# Side-chain substitutions in a minibinder against a TfoX N-terminal domain-containing protein

The target was a TfoX N-terminal domain-containing protein from Actinomycetes.

Target sequence: MSGNRELAQHVLDQVEDAADGMTLRRFFGGWALCHRGRQVGMVMDTLFVKVADDERLSWEAAGRRPFAYQAAGRTVTVRAYYSVPDEVLDDREALADLIRHAISTSSQNART

Starting binder sequence: DNLSEIDKIAPEFLKNFEEVKKEFEKHEKEVKKLVKLFKDGKIDEKLKKFFKKNLRLVALLLFYYMVMTEDEKIKDTIFDFLFMLQGLAEEMQ

All structures and outcomes here were computed predictions, untested by experiment.

## The surface around target Phe27 and Phe28

The first design combined F13Y, K75S, Q86Y and G87M. Binder Phe13 had rested on target Ala72, and binder Gln86 on target Arg25 and Phe27, while the other two residues only grazed the surface. The set was predicted to fall far short of the starting binder, which remained the running best. The new Tyr86 and Met87 gained contacts, but binder Ile6 and Leu82 lost target Phe27, suggesting that the added bulk disturbed existing packing.

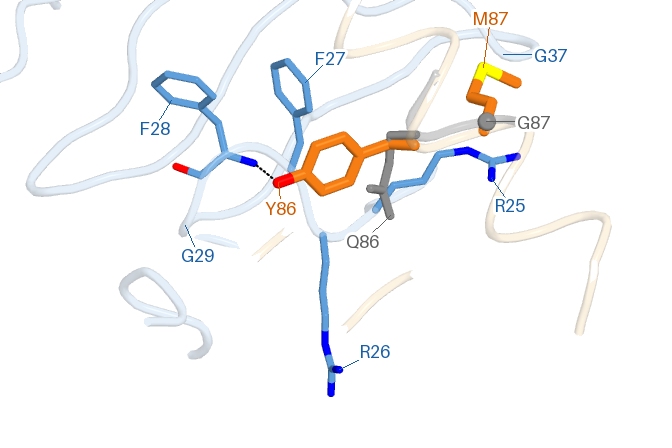
Q86Y and G87M near target Arg25, Phe27 and Phe28, with old side chains gray, new ones orange and target residues blue. Here and below, any dashes link polar atoms that lie close in one sampled model; only those that persist from model to model count as bonds in the text.

The next design carried D7R, F63A, F79Y and F83I. Binder Asp7 had hydrogen-bonded to target Gly29, and the three phenylalanines had covered a surface including target Phe27, Phe28 and Tyr69. Once these substitutions were made, the modelled interaction was severely undermined. The new Tyr79 stayed well packed, but Arg7 and Ala63 held no lasting contact and Ile83 reached fewer partners. Several losses probably added up.

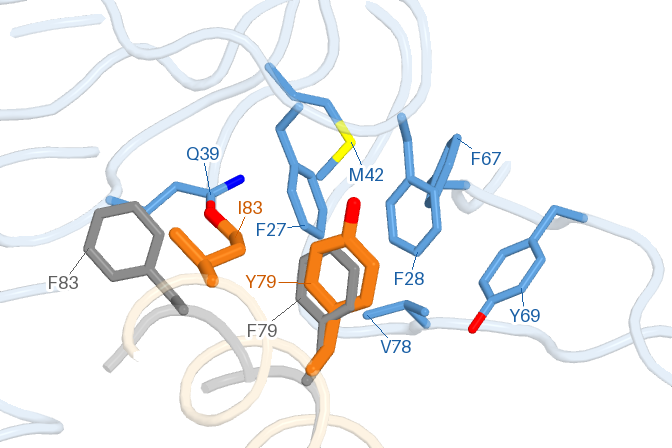
F79Y and F83I beside target Phe27, Phe28, Gln39 and Met42.

D7W alone replaced the aspartate bonded to the backbone of target Gly29. For predicted binding, the result was a loss relative to the running best. The tryptophan lay against target Phe28, but both hydrogen bonds disappeared, and nonpolar contact apparently could not replace them.

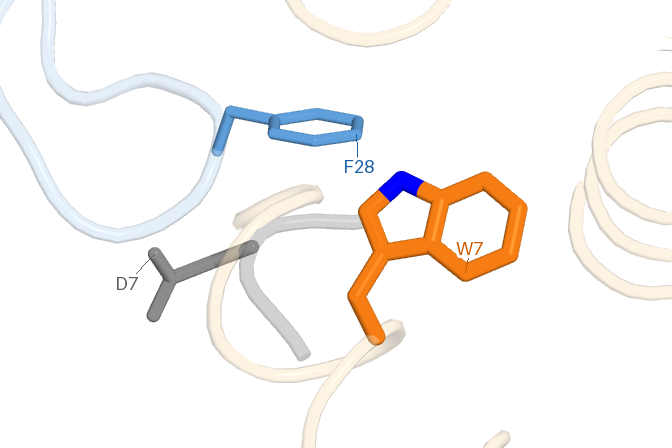
D7W beside target Phe28, with the old binder laid onto the new pose.

D7L came with F63I, M68Q and Q86E, at positions that had touched target Gly29, Tyr69, Arg74 and Arg25, respectively, among others. According to the model, the set likely diminished binding greatly. The new Leu7 traded hydrogen bonds for contact with target Phe27 and Phe28, while Ile63 and Gln68 merely brushed their partners and Glu86 lost target Arg25. The cost was plausibly shared.

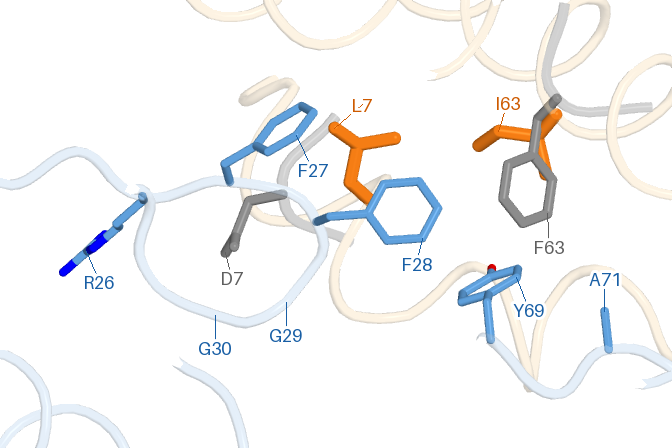
D7L and F63I near target Phe27, Phe28, Gly29 and Tyr69.

## Target Tyr69, Ala71 and the flanking contacts

A10F enlarged an alanine in the binder's first helix that had made no stable target contact. So edited, the binder was expected to bind more strongly, and it became the running best. The ring settled against target Tyr69 and Ala71, which binder Phe63 relinquished. It probably covered this largely nonpolar patch better than the earlier arrangement had.

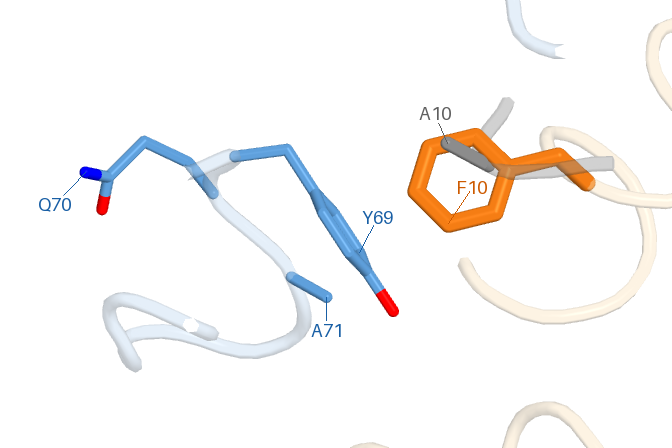
A10F beside target Tyr69, Gln70 and Ala71.

L3K, S4D, L82A and F83M were added to the A10F design. Binder loop residues Leu3 and Ser4 had lain by target Arg26, while binder Leu82 and Phe83 shared target Phe27. The computed outcome was a large loss of engagement. The loop let go of target Arg26. The new Ala82 and Met83 kept their partners, though perhaps with a poorer fit.

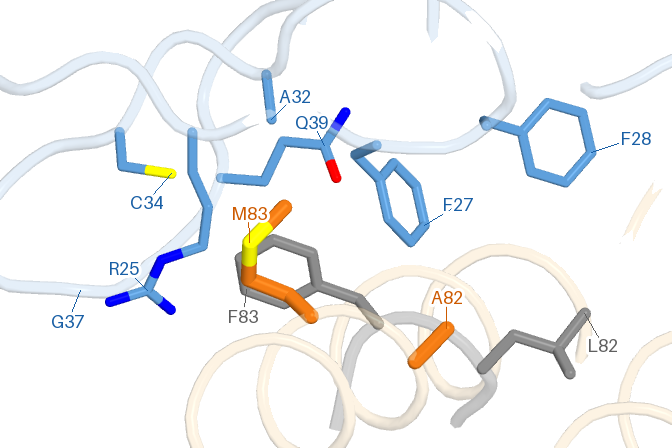
F83M and L82A near target Arg25, Phe27, Cys34 and Gln39.

L14E put a charge on the first helix, where leucine had touched target Ala71. The design underperformed the running best in the prediction. Glutamate kept that contact and added a hydrogen bond to the backbone of target Ala72, which may not have repaid the cost of drawing a carboxylate partly out of water.

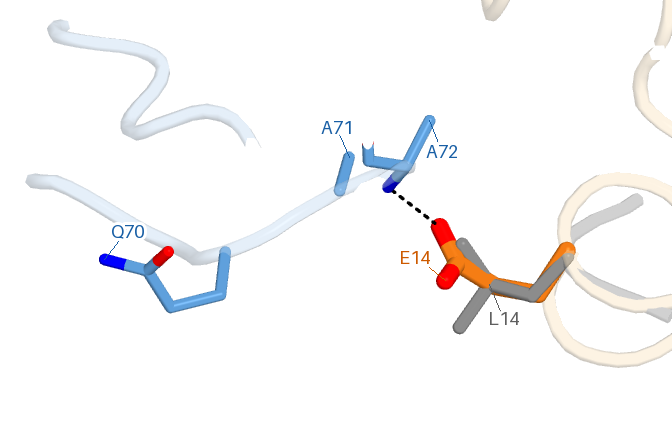
L14E beside target Gln70, Ala71 and Ala72.

## The target's C-terminus and charged rim

G41Y placed a ring on a binder loop that had skimmed target Arg111. With this substitution, the predicted interaction stayed about as it was. Tyrosine hydrogen-bonded to the backbone of target Asn109 and met target Ala110 and Thr112. Contacts with a possibly mobile chain end seemed to be worth little, and glycine was retained.

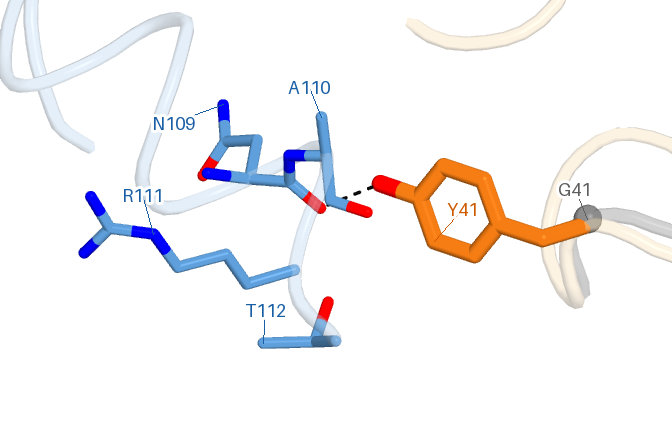
G41Y beside target Asn109 through Thr112.

Another design joined S4E, M66R, M68R and D76W. The first three positions had touched target Arg26, Tyr69 and Arg74, respectively, and binder Asp76 had formed a salt bridge with target Arg56. Modelled binding dropped far below that of the running best. The pose shifted, the three new charged residues found no steady partners, and Trp76 met target Lys50. Three salt bridges vanished; added arginines and bulk probably suited this arginine-rich rim poorly.

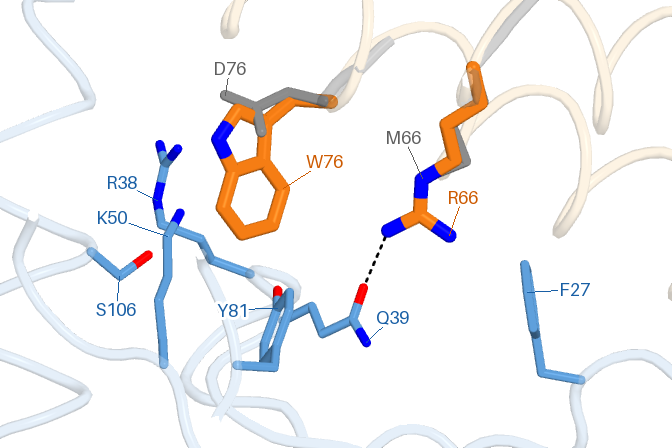
D76W and M66R with target Phe27, Lys50 and Tyr81, the old binder laid onto the new pose.

## Packing near target Cys34 and Arg74

F83A removed a third-helix ring that had spanned target Arg25, Phe27, Cys34 and Gln39. The model indicated that this likely weakened binding sharply. Alanine made a backbone hydrogen bond to target Arg25 but no longer packed against it or target Cys34. A methyl group was presumably too small to fill the site.

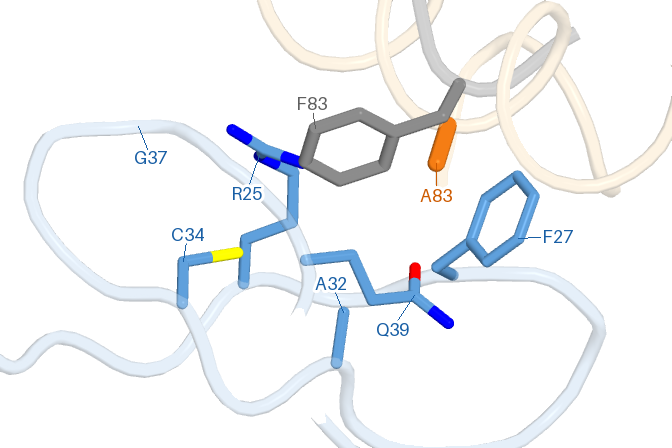
F83A among target Arg25, Phe27, Cys34 and Gln39.

V67L lengthened a second-helix side chain lying against target Arg74 and Val76. This binder was expected to bind about as strongly as the running best and was not adopted. Leucine kept only target Arg74, which binder Met68 lost, suggesting some tolerance in this packing.

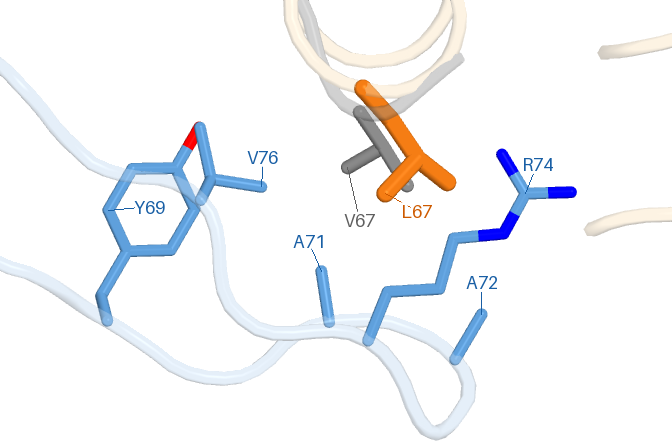
V67L near target Arg74 and Val76.

D7F, F10L, L14W and M68W came together. Binder Asp7 had bonded to the target backbone, binder Phe10 and Leu14 had shared target Ala71, and binder Met68 had met target Arg74. The predicted outcome was a heavy loss. The new Phe7 and Trp14 found packing, but the hydrogen bonds were gone, and Leu10 and Trp68 made no lasting contact. Rings evidently needed the right placement to help.

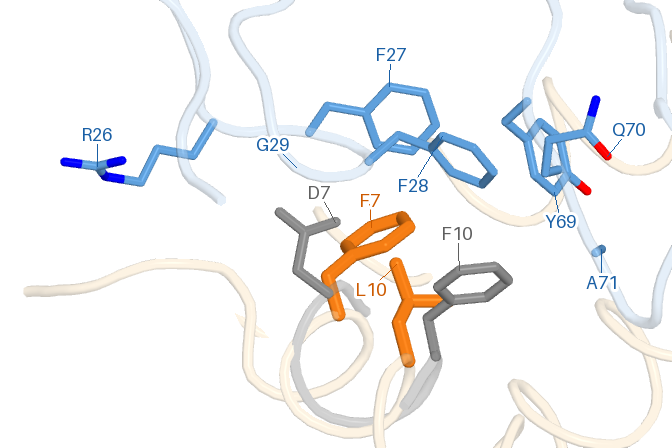
D7F and F10L near target Phe28, Gly29, Tyr69 and Ala71.

## From target Ala72 to Arg79

L14E returned with F50I, K73E and D76N. Binder Leu14 had touched target Ala71, binder Phe50 had no steady partner, and binder Lys73 and Asp76 had paired with target Asp53 and Arg56. The set was predicted to trail the running best. Both salt bridges disappeared, leaving the new Asn76 against target Ala80. Because L14E alone had also been unfavorable, the loss could not be assigned to those bridges.

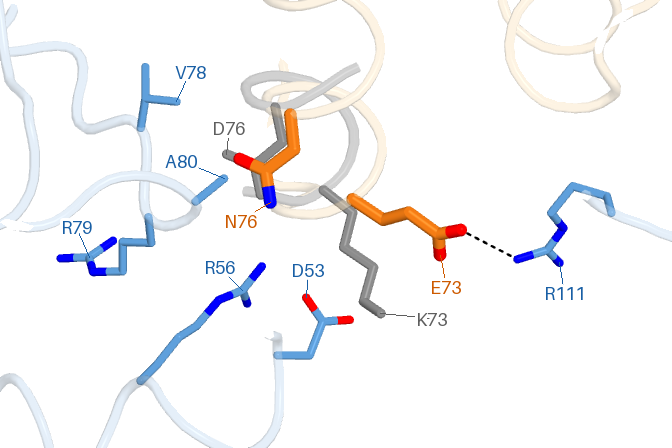
D76N and K73E near target Asp53, Arg56, Arg79 and Ala80.

F17N exchanged a first-helix ring resting on target Ala72 for a small amide. Once it was made, the computed interaction was greatly weakened. Asparagine scarcely reached the alanine, and although binder Phe13 picked up that contact, nonpolar cover from position 17 appeared hard to replace.

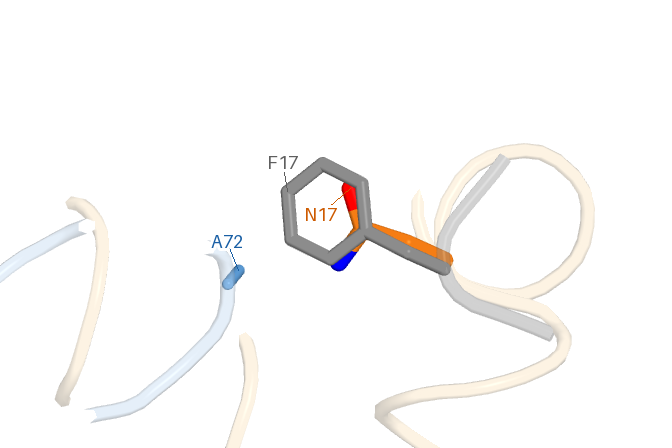
F17N beside target Ala72.

V67Y revisited the valine touching target Arg74 and Val76. For predicted binding, the result was near parity with the running best, so valine stayed. Tyrosine reached target Ala71 and Ala72 and made a backbone hydrogen bond with target Arg74. Binder Phe10, Met66 and Met68 each gave up contact, so gains and losses may have cancelled.

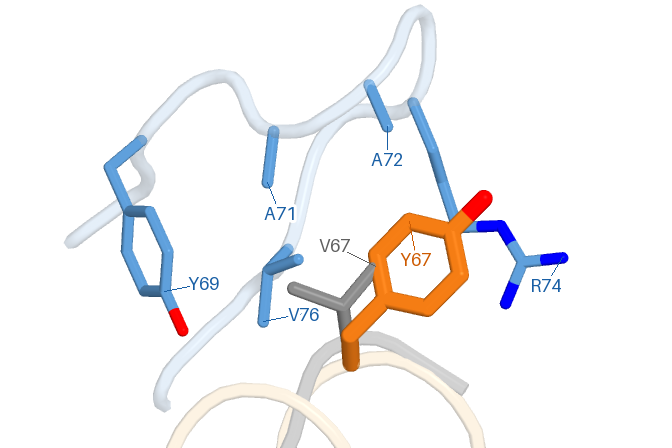
V67Y among target Ala71, Ala72, Arg74 and Val76.

K75A shortened a third-helix lysine that had only brushed target Val76 and Thr77. By the model's account, it likely diminished binding greatly. Alanine still grazed target Thr77, while binder Met66 moved from target Tyr69 and Val76 to Phe28. The lysine's own contacts did not explain so large an effect, which may have been indirect.

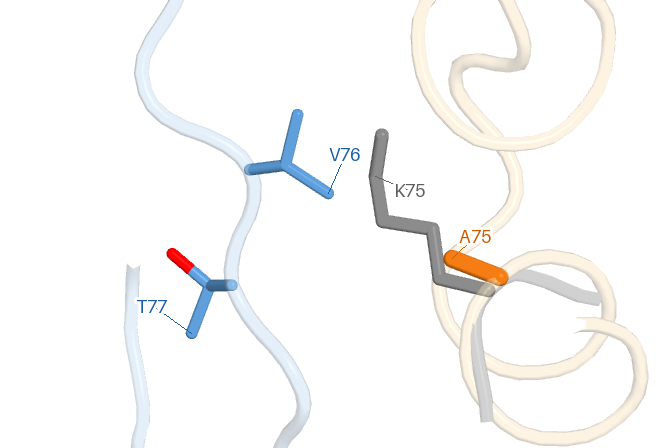
K75A beside target Val76 and Thr77.

F13Y added a hydroxyl to a first-helix ring that had no stable target contact in the running best. The edited binder was expected to bind far less strongly. Tyrosine just reached target Ala72, and binder Phe79 lost target Met42, but the contacts offered no clear explanation.

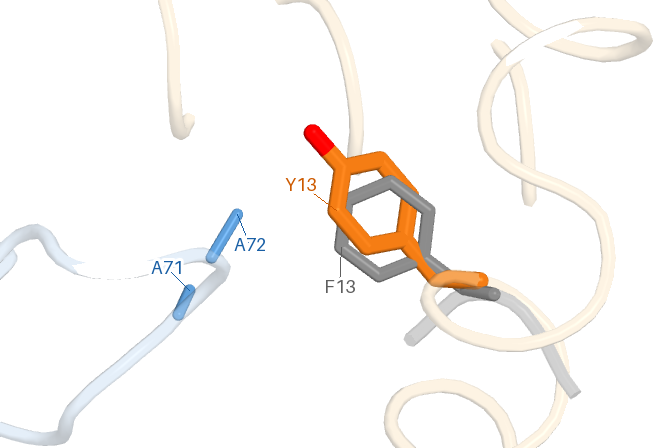
F13Y near target Ala71 and Ala72.

## Target Tyr69, Phe28 and their surroundings

M66Q and L82F were combined with K73E and D76N. Binder Met66 had lain on target Tyr69 and Val76, and binder Leu82 on target Phe27, while the charged pair had bridged to target Asp53 and Arg56. The predicted outcome was an improvement, and all four joined A10F in the running best.

The new Gln66 kept its packing and hydrogen-bonded to target Tyr69, and binder Phe82 covered both target Phe27 and Phe28. Binder Asn76 held a hydrogen bond to the backbone of target Arg79. The gains plausibly outweighed the lost salt bridges and the like charges of binder Glu73 and target Asp53, although no substitution was tested alone.

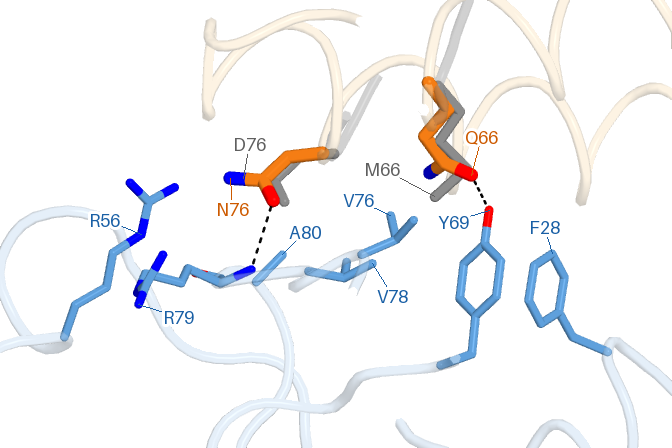
D76N and M66Q near target Arg56, Tyr69, Val76 and Arg79.

Q66F replaced the glutamine bonded to target Tyr69. This design was predicted to underperform the running best by a wide margin. The ring met target Phe28, Val76 and Val78 but left the tyrosine. The position seemed to favor a flexible, uncharged side chain able to reach that residue, as methionine and glutamine had.

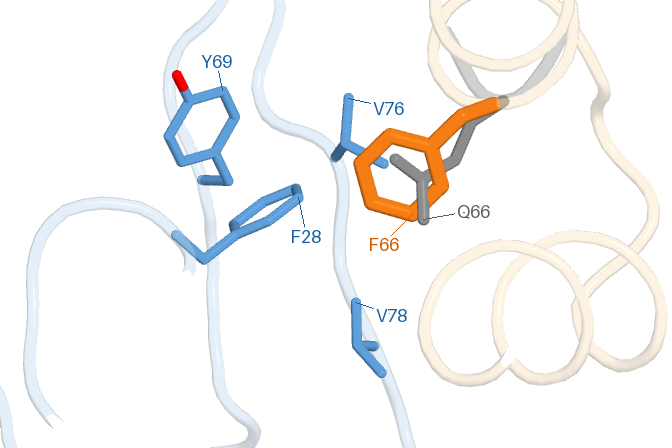
Q66F among target Phe28, Tyr69, Val76 and Val78.

## The whole interface

The best design overall carried A10F, M66Q, K73E, D76N and L82F. It was predicted to bind far better than the starting binder, with a confidently modelled interface.

Final binder sequence: DNLSEIDKIFPEFLKNFEEVKKEFEKHEKEVKKLVKLFKDGKIDEKLKKFFKKNLRLVALLLFYYQVMTEDEEIKNTIFDFFFMLQGLAEEMQ

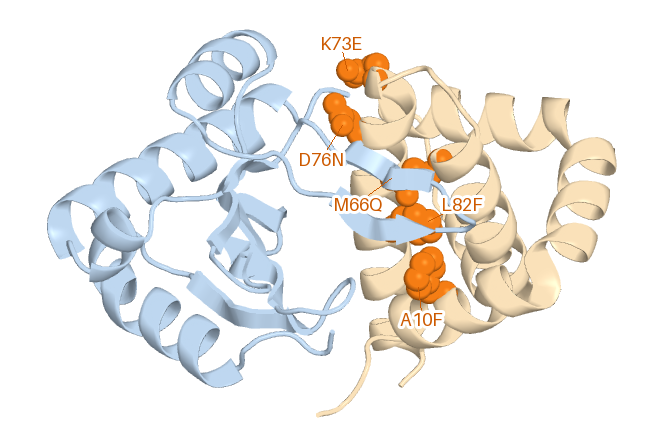
The final complex, with the target pale blue, the binder pale orange and side chains differing from the start as orange spheres.

The predictions favored aromatic cover of two target patches: binder Phe79, Phe82 and Phe83 around target Phe27 and Phe28, and binder Phe10 and Phe17 over target Tyr69, Ala71 and Ala72. Single substitutions supported the rings at 10, 17 and 83. The favored polar contacts were binder Asp7 against the backbone of target Phe28 and Gly29, and binder Gln66 against target Tyr69. Binder Glu72 and Glu90 paired with target Arg79 and Arg25 but were never varied.

Within the binder, the predictions also favored keeping Phe13, Leu14 and Lys75, and avoiding rings at 7 and 66, a negative charge at 14, and small side chains at 17 and 83. Extra bulk at 41 or 67 brought no predicted benefit, while the salt bridges from 73 and 76 could be given up in the company of Gln66 and Phe82.